# Side-chain recognition between a nanobody and ribosomal protein L7ae

The target was 50S ribosomal protein L7ae from a candidate division KSB1 bacterium: MLPENILPLLGLARRAGKIVIGHDAVRRVVREHGREILLIFAEDVAAAARRRVLYGATDVRQLTAATKQEWGNYWGRPEVGVFAVTDKNFAQGIFDKAGTAQDG

The starting binder was a nanobody (VHH): QVQLQESGGGLVQAGGSLRLSCAASGTIYENALMGWYRQAPGKEREFVATILKSGGTYYADSVKGRFTISRDNAKNTVYLQMNSLKPEDTAVYYCAVEYYSGGYYEYWGQGTQVTVSS

The predicted pose of the binder on its target:
């Protein structure tokens, strides 16, 4: 199920040009901007694929929510296993809201 | 059922300032974003600034440091203080409210013209 409490900010981050989608593109930004981004993984992404995205990274914030198909429908693709929020303010705001919803 | 009323647009010289206001009526959910977009002739509408009910603010790169968004929760009103205006800021500015509640909802004002002369 999509995490509805973060979807408005995710949509805004997309419109501001602060979303990167897909394993190869995300690996690139993790290496370039690792401390200022948020990674969002689908619940059903393979553990090996998650490790490849995170290889060599330190202190990268991460969330896991929804399925590859659900994120695919949201972003207009067949499946999305991982995407990144590449602006530190958006990343912080989305991460904070996700923590609130998980507690509630 | 959110209705939005913008005000404060006008003509201003480059380097000048304007303050836009947007009053919202109707139910505003806790997770709603209130903010501003703009559209210049021949261009796609672009994000300008947004503020959360909790006070967090977000800006497009092109306006960071020049524009400040603020909010009066008691009045359900957001303000955009636009300083150091450039001719490139010329556009129709739209107030928007966006949220999820069993689906995605967005509401738009009719827009207010901002014209920055060189």
């Amino acid at each position: 199920m999509l995490p509805e409490n973060i979807l408005p900010l995710l949509g805004l981050a997309r419109r501001a040009g602060k979303i990167v989608i897909g394993h190869d593109a995300v690996r690139r930004v993790v290496r370039e901007h690792g401390r200022e981004i948020l990674l969002i993984f689908a619940e059903d992404v393979a553990a090996a694929a998650r490790r490849r995205v995170l290889y060599g990274a330190t202190d990268v914030r991460q969330l896991t929510a929804a399925t590859k198909q659900e994120w695919g429908n949201y972003w207009g693709r067949p499946e999305v296993g991982v995407f990144a929020v590449t602006d530190k303010n958006f990343a912080q705001g989305i991460f904070d809201k996700a923590g609130t919803a998980q507690d509630g | 059922q959110v209705q939005l009323q913008e005000s404060g647009g006008g003509l201003v010289q480059a380097g000048g300032s304007l303050r836009l206001s947007c009053a919202a009526s109707g139910t505003i959910y806790e997770n709603a974003l209130m903010g501003w977009y703009r559209q210049a002739p021949g261009k796609e509408r672009e994000f300008v600034a947004t503020i959360l009910k909790s006070g967090g603010t977000y800006y497009a790169d092109s306006v960071k440091g020049r524009f400040t968004i603020s909010r009066d929760n008691a009045k359900n009103t957001v303000y955009l203080q636009m300083n150091s205006l450039k001719p490139e800021d010329t556009a129709v500015y739209y107030c928007a409210v966006e949220y999820y509640s069993g689906g995605y909802y967005e509401y738009w004002g009719q827009g207010t013209q901002v014209t920055v002369s060189s």

The site was largely helical. On the target, Pro8, Leu9, Leu12, Ala16 and Phe90 formed a nonpolar patch, bordered by charged and polar residues including Glu4, Arg15, Lys18, Asp87, Asn89, Asp96 and Lys97. The nanobody, numbered sequentially here, met this surface with its three CDR loops and part of its framework.

All structures and effects on binding were computed, and none was measured. Each trial introduced mutations into the template, meaning the best design up to that point, and was judged against it.

## Trial 1: Y58S+E98S

Y58S+E98S was predicted to be strongly deleterious. In the template, Tyr58 of CDR2 rested against the target's Leu9, Asn89 and Phe90, while Glu98 of CDR3 formed a salt bridge with target Arg15. Serine could supply neither the aromatic surface nor the charge, and the variant could not be placed reliably. Either loss may have been responsible, and the starting design remained the template.

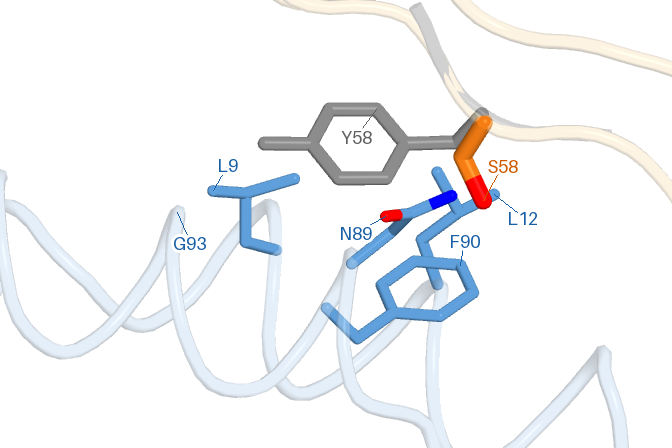
Y58S near target Leu9, Leu12, Asn89 and Phe90, with the variant laid onto the template's pose (old side chain gray, new one orange, target residues blue). Here and below, any dashes link polar atoms that lie close in one sampled model; some don't hold up in repeat predictions, and the text doesn't count them.

## Trial 2: L52Q+Y99F

For L52Q+Y99F, the predicted effect was strongly negative. Leu52 of CDR2 had lain against target Leu9 and Lys97, whereas Tyr99 of CDR3 only grazed target Pro8. No dependable binding mode emerged, and the pair was dropped. A polar amide beside a target leucine seemed the likelier cost, although the mutations were not separated.

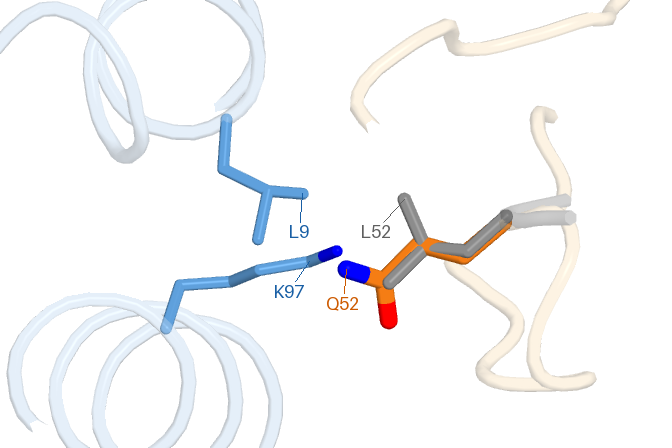
L52Q beside target Leu9 and Lys97.

## Trial 3: T50M+G56R

T50M+G56R, both in CDR2, was predicted to be beneficial and became the template. Met50 kept threonine's contact with target Leu12, using a longer, less polar side chain. Gly56 had made no lasting contact, but Arg56 reached along target Gln92 and Gly93, formed a salt bridge with Asp96, and hydrogen-bonded to Asn89, including its backbone. This new polar anchor plausibly explained the gain, though methionine may have contributed.

Elsewhere, binder Tyr58 gained contact with target Leu12, and binder Phe47 lost target Phe90. Target Asp87 lost both its salt bridge with binder Lys64 and its unfavorable proximity to binder Asp61.

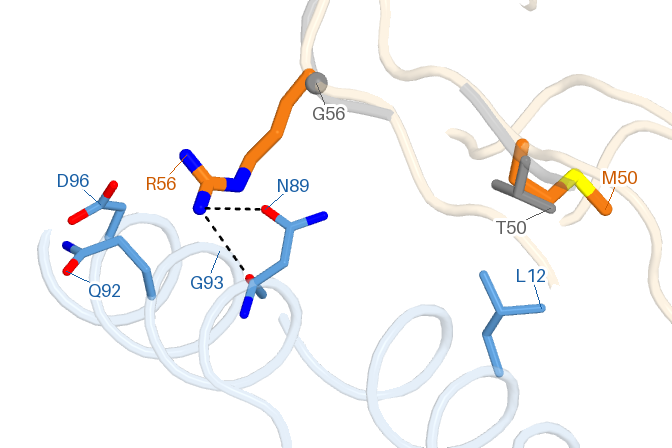
T50M and G56R with target Leu12, Asn89, Gln92, Gly93 and Asp96.

## Trial 4: N31Y+E98Y

A large negative effect was predicted for N31Y+E98Y, which was discarded. Asn31 of CDR1 had only skirted target Asn5 and Lys97, while binder Glu98 had paired with target Arg15. The variant's position on the target was uncertain. Removing that charge pair was a plausible cause, but so was the added bulk at position 31.

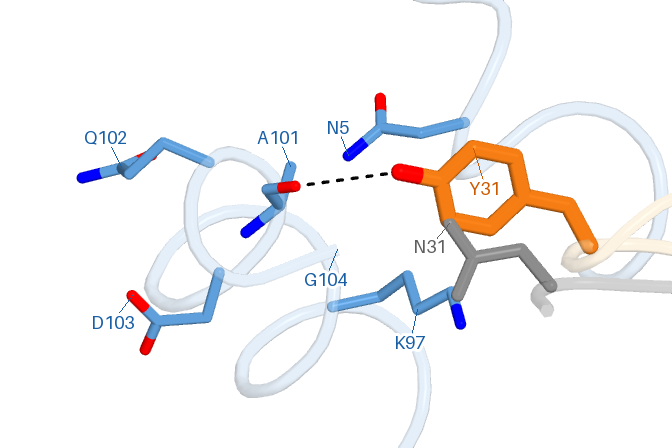
N31Y near target Asn5, Lys97 and the C-terminal residues.

## Trial 5: Y58F+S101R

The predicted effect of Y58F+S101R was positive, and both mutations were carried forward. Binder Phe58 retained the tyrosine's contacts with target Leu9, Leu12, Asn89 and Phe90. In CDR3, Arg101 only brushed target Glu4, as serine had. The contacts therefore did not explain the gain. Removing a hydroxyl from nonpolar surroundings may have helped, as may a positive charge in the vicinity of Glu4.

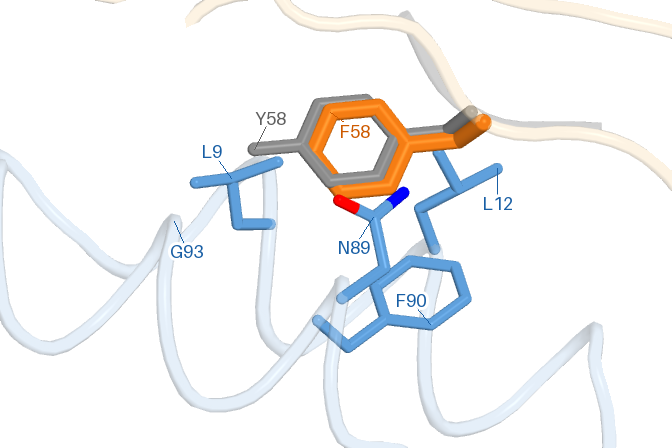
Y58F among target Leu9, Leu12, Asn89 and Phe90.

## Trial 6: Y29K+G102W

Y29K+G102W was predicted to be deleterious and was not kept. In CDR1, Tyr29 had made slight contact with target Gly104, and lysine found no stable partner. In CDR3, the backbone of Gly102 had hydrogen-bonded to target Glu4, which tryptophan merely grazed. Glycine can adopt backbone angles unfavorable to other residues, and that freedom may have allowed the bond.

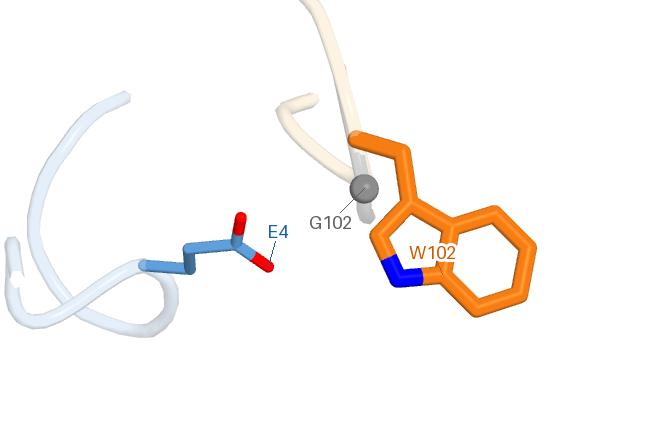
G102W beside target Glu4.

## Trial 7: F58H+G103L

F58H+G103L was predicted to be highly deleterious, leaving the template unchanged. Binder Phe58 had covered target Leu9, Leu12, Asn89 and Phe90, while Gly103 of CDR3 had minimal contact with target Glu4. The variant had no well-defined placement. Histidine's smaller, polar ring may have suited the patch poorly, or leucine may have constrained the loop.

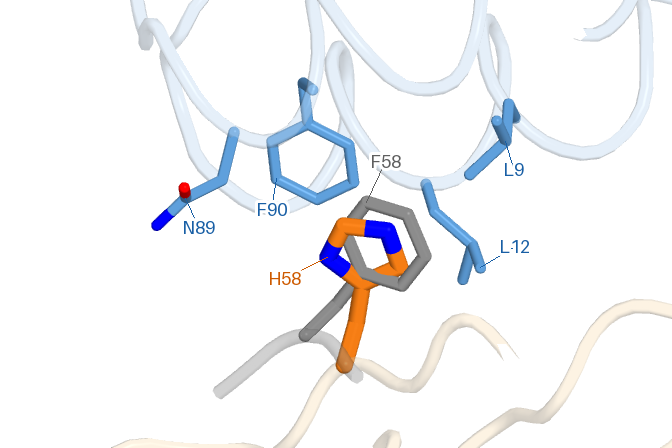
F58H with target Leu9, Leu12, Asn89 and Phe90.

## Trial 8: R56K+F58Y

R56K+F58Y had a negative predicted effect and was set aside. Binder Tyr58 touched the same target residues as phenylalanine. Lys56, however, kept none of arginine's contacts with target Asn89, Gln92, Gly93 and Asp96. Positive charge alone thus appeared insufficient, perhaps because arginine's broad guanidinium group can bridge several partners. The restored hydroxyl at position 58 may also have carried a cost.

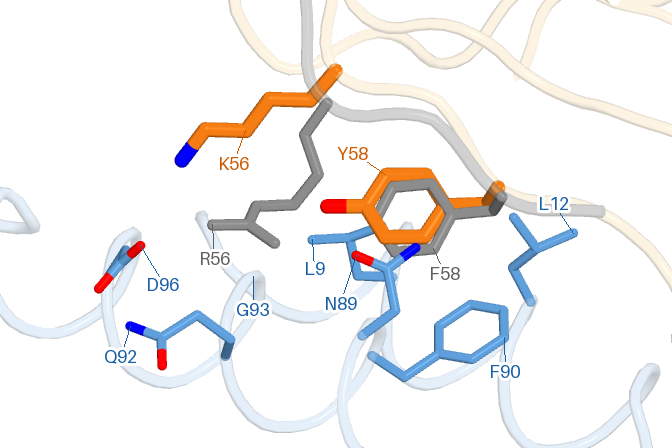
R56K and F58Y with target Leu9, Leu12, Asn89, Phe90, Gln92, Gly93 and Asp96.

## Trial 9: N31Y+Y100L

The prediction for N31Y+Y100L was strongly negative, and the template stood. Binder Asn31 by now touched target Asn5 and hydrogen-bonded to the backbone of target Glu4. Tyr100 of CDR3 spanned target Glu4, Leu7 and Pro8. The variant could not be positioned with confidence. Leucine lacks the flat face that an aromatic ring offers to proline, but N31Y, shared with trial 4, was equally suspect.

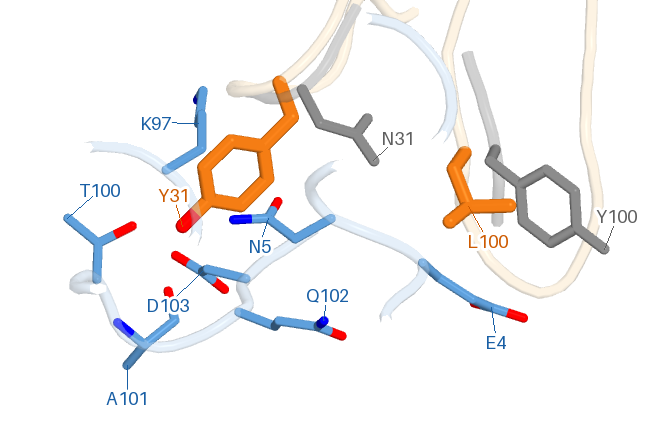
N31Y and Y100L near target Glu4, Asn5 and Lys97, with the variant laid onto the template's pose.

## Trial 10: E30V+Y100D

E30V+Y100D was predicted to be markedly deleterious and was rejected. In CDR1, Glu30 had made a backbone hydrogen bond to target Lys97, which valine scarcely reached. Binder Asp100 still touched target Pro8, but gave up tyrosine's packing against Leu7 and Glu4 and brought a negative charge close to the latter. Repulsion and lost surface probably compounded the missing hydrogen bond.

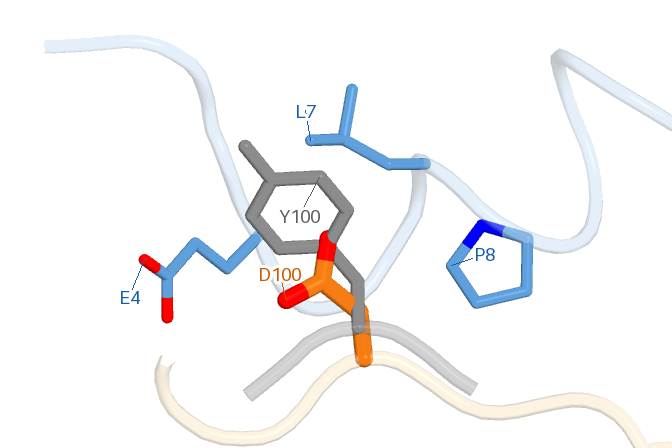
Y100D with target Glu4, Leu7 and Pro8.

## Trial 11: L52E+G102N

The predicted effect of L52E+G102N was negative, so neither mutation was retained. Binder Glu52 gained a salt bridge with target Lys97 but lost leucine's contact with target Leu9. Binder Asn102 lacked glycine's backbone bond to target Glu4. Also lost were the hydrogen bonds from binder Glu30 to Lys97 and binder Arg56 to Asn89, along with binder Asn31's packing against Asn5. The new charge pair apparently could not repay these losses.

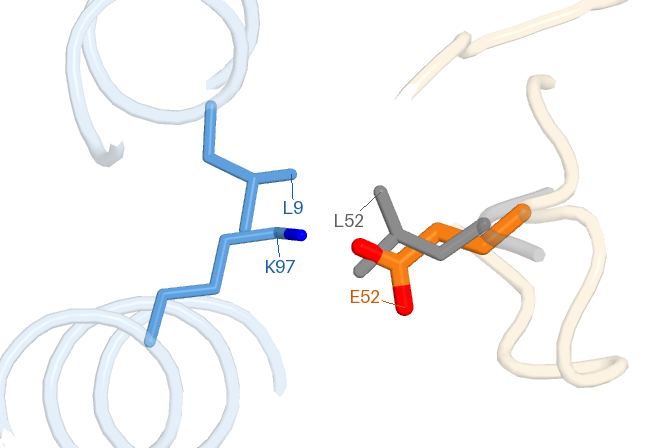
L52E beside target Leu9 and Lys97.

## Trial 12: R56Y+G102L

R56Y+G102L was predicted to be deleterious and went no further. Binder Tyr56 lay against target Gly93 and Asp96 and hydrogen-bonded to the latter, but lacked arginine's salt bridge and its contacts with Asn89 and Gln92. Binder Leu102 lost the backbone bond to target Glu4, as tryptophan and asparagine had. Either change could have accounted for the decline.

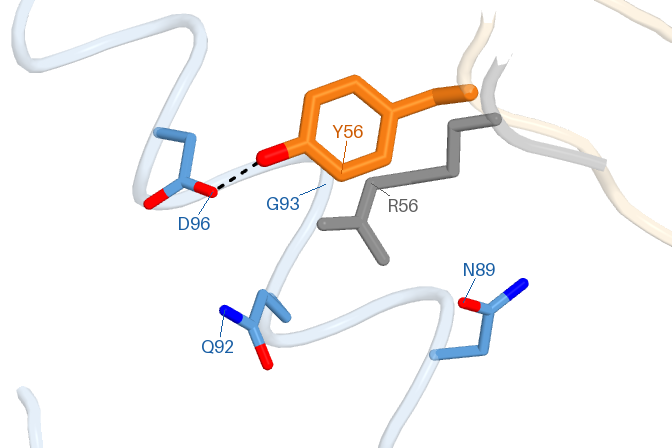
R56Y with target Asn89, Gln92, Gly93 and Asp96.

## Trial 13: E30I+F58P

For E30I+F58P, a large deleterious effect was predicted, and the template was kept. Binder Glu30 had made the backbone bond to target Lys97, and binder Phe58 had covered the patch around target Leu9 and Phe90. No trustworthy complex was obtained. Proline removes both the aromatic ring and a backbone NH, so it may have disturbed CDR2 as well as uncovering the patch. Isoleucine's share was unknown.

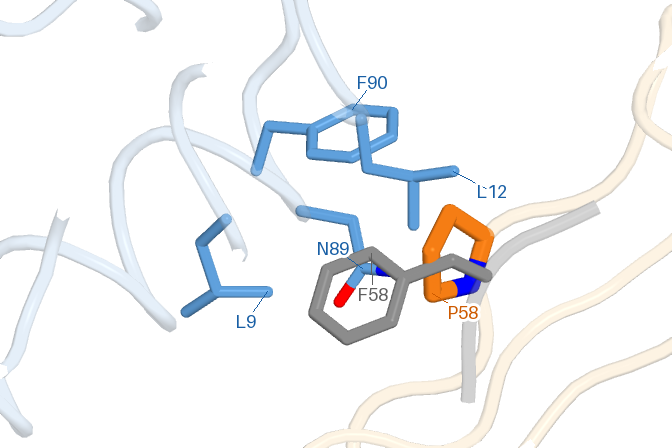
F58P near target Leu9, Leu12, Asn89 and Phe90, with the variant laid onto the template's pose.

## Trial 14: R56N+T57Y

R56N+T57Y, in CDR2, had a negative predicted effect and was abandoned. Binder Asn56, short and neutral, only grazed target Gly93 and preserved none of arginine's polar bonds. Binder Tyr57 lost threonine's backbone hydrogen bond to target Asn89. Farther away, binder Glu30, Asn31 and Gly102 lost interactions with target Lys97, Asn5 and Glu4, respectively, suggesting that the disturbance spread to the other loops.

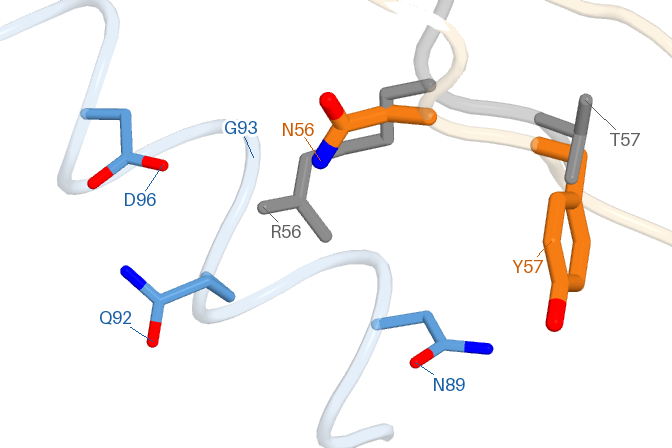
R56N and T57Y with target Asn89, Gln92, Gly93 and Asp96.

## Trial 15: F58Y+E98D

F58Y+E98D was predicted to be strongly deleterious and was not adopted. The template's contacts, Phe58 on the target's nonpolar patch and Glu98 with target Arg15, gave way to an uncertain binding mode. Since Tyr58 had been compatible with a defined complex earlier, suspicion fell mainly on Asp98. Aspartate keeps the charge but is one methylene shorter, and may have failed to reach Arg15.

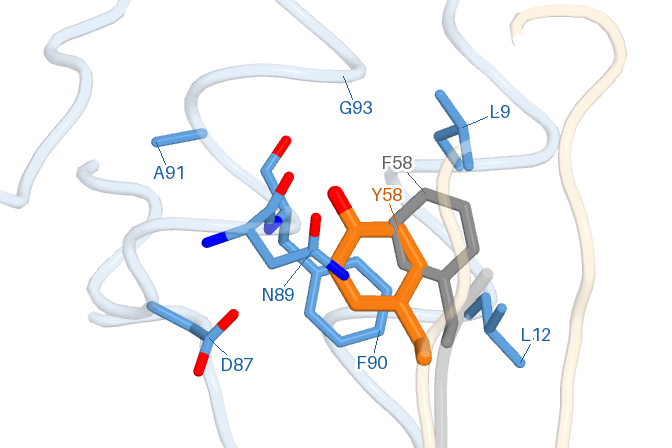
F58Y near target Leu9, Leu12, Asn89 and Phe90, with the variant laid onto the template's pose.

## Trial 16: E30W+N31L

The predicted effect of E30W+N31L, both in CDR1, was large and negative, and the pair was discarded. Binder Trp30 made no persistent contact, forfeiting the backbone bond to target Lys97. Binder Leu31 just brushed Lys97 and lost asparagine's interactions with target Glu4 and Asn5. Hydrophobic side chains seemed ill matched to this polar edge of the site.

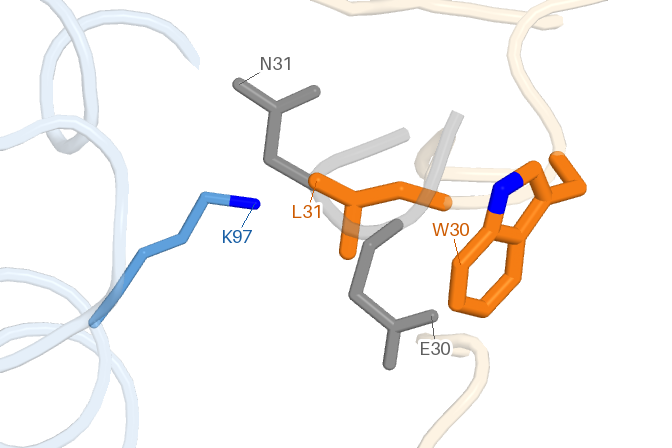
E30W and N31L near target Lys97, with the earlier binder laid onto the new pose.

## Trial 17: S54D+Y99G

S54D+Y99G was predicted to be beneficial and became the template. In CDR2, Ser54 had lacked a stable partner, and aspartate made only marginal contact with target Lys97. In CDR3, Gly99 grazed target Pro8 as tyrosine had, while binder Arg56 lost its hydrogen bond to target Asn89. These contacts did not account for the gain. Long-range attraction to Lys97 or a more accommodating CDR3 were possible explanations.

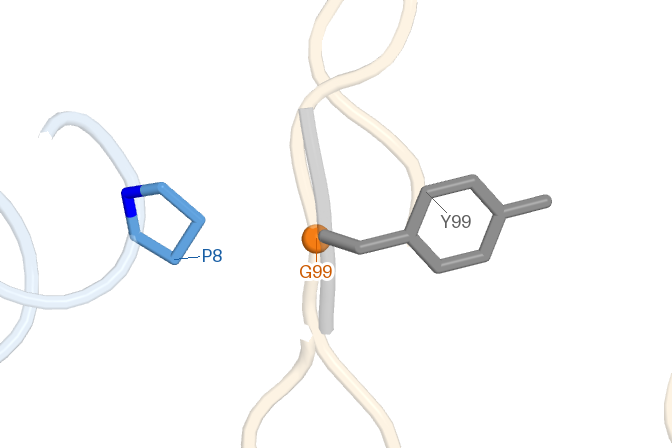
Y99G beside target Pro8.

## The final design

The best design came from trial 17 and carried T50M+S54D+G56R+Y58F+Y99G+S101R. It was predicted to be far better than the start, with a confidently modelled interface.

Its sequence was: QVQLQESGGGLVQAGGSLRLSCAASGTIYENALMGWYRQAPGKEREFVAMILKDGRTFYADSVKGRFTISRDNAKNTVYLQMNSLKPEDTAVYYCAVEGYRGGYYEYWGQGTQVTVSS

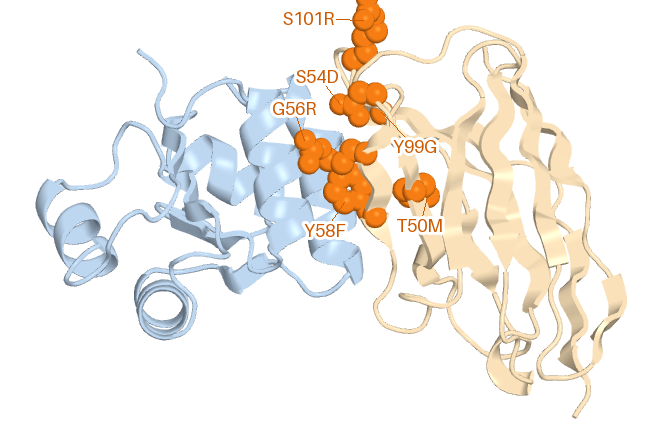
The final complex, with the target pale blue, the binder pale orange and the side chains that differ from the start as orange spheres.

## What the target wants from a binder

The predictions favored a hydrophobic center. Binder Leu33, Phe47, Met50, Leu52 and Phe58 together covered target Pro8, Leu9, Leu12, Ala16 and Phe90, while Tyr100 lay across target Glu4, Leu7 and Pro8. The best designs kept aromatic rings at positions 58 and 100 and a nonpolar side chain at 52.

Around that center, they favored charged partners of the right length and shape: glutamate at 98 for target Arg15, which binder Tyr37 also hydrogen-bonded, and arginine at 56 for target Asp96. Framework Asp61 and Lys64 paired with target Lys18 and Asp87 in the final model, but were never varied. Glu30, Thr57 and Gly102 supplied backbone hydrogen bonds to target Lys97, Asn89 and Glu4, respectively.

The predictions disfavored serine, histidine or proline at 58, polar residues at 52, leucine or aspartate at 100, and hydrophobic replacements at 30 and 31. Every replacement tried for Arg56, Glu98 or Gly102 also fared worse, even the conservative R56K and E98D. Because all mutations came in pairs, these preferences remained inferences about individual positions.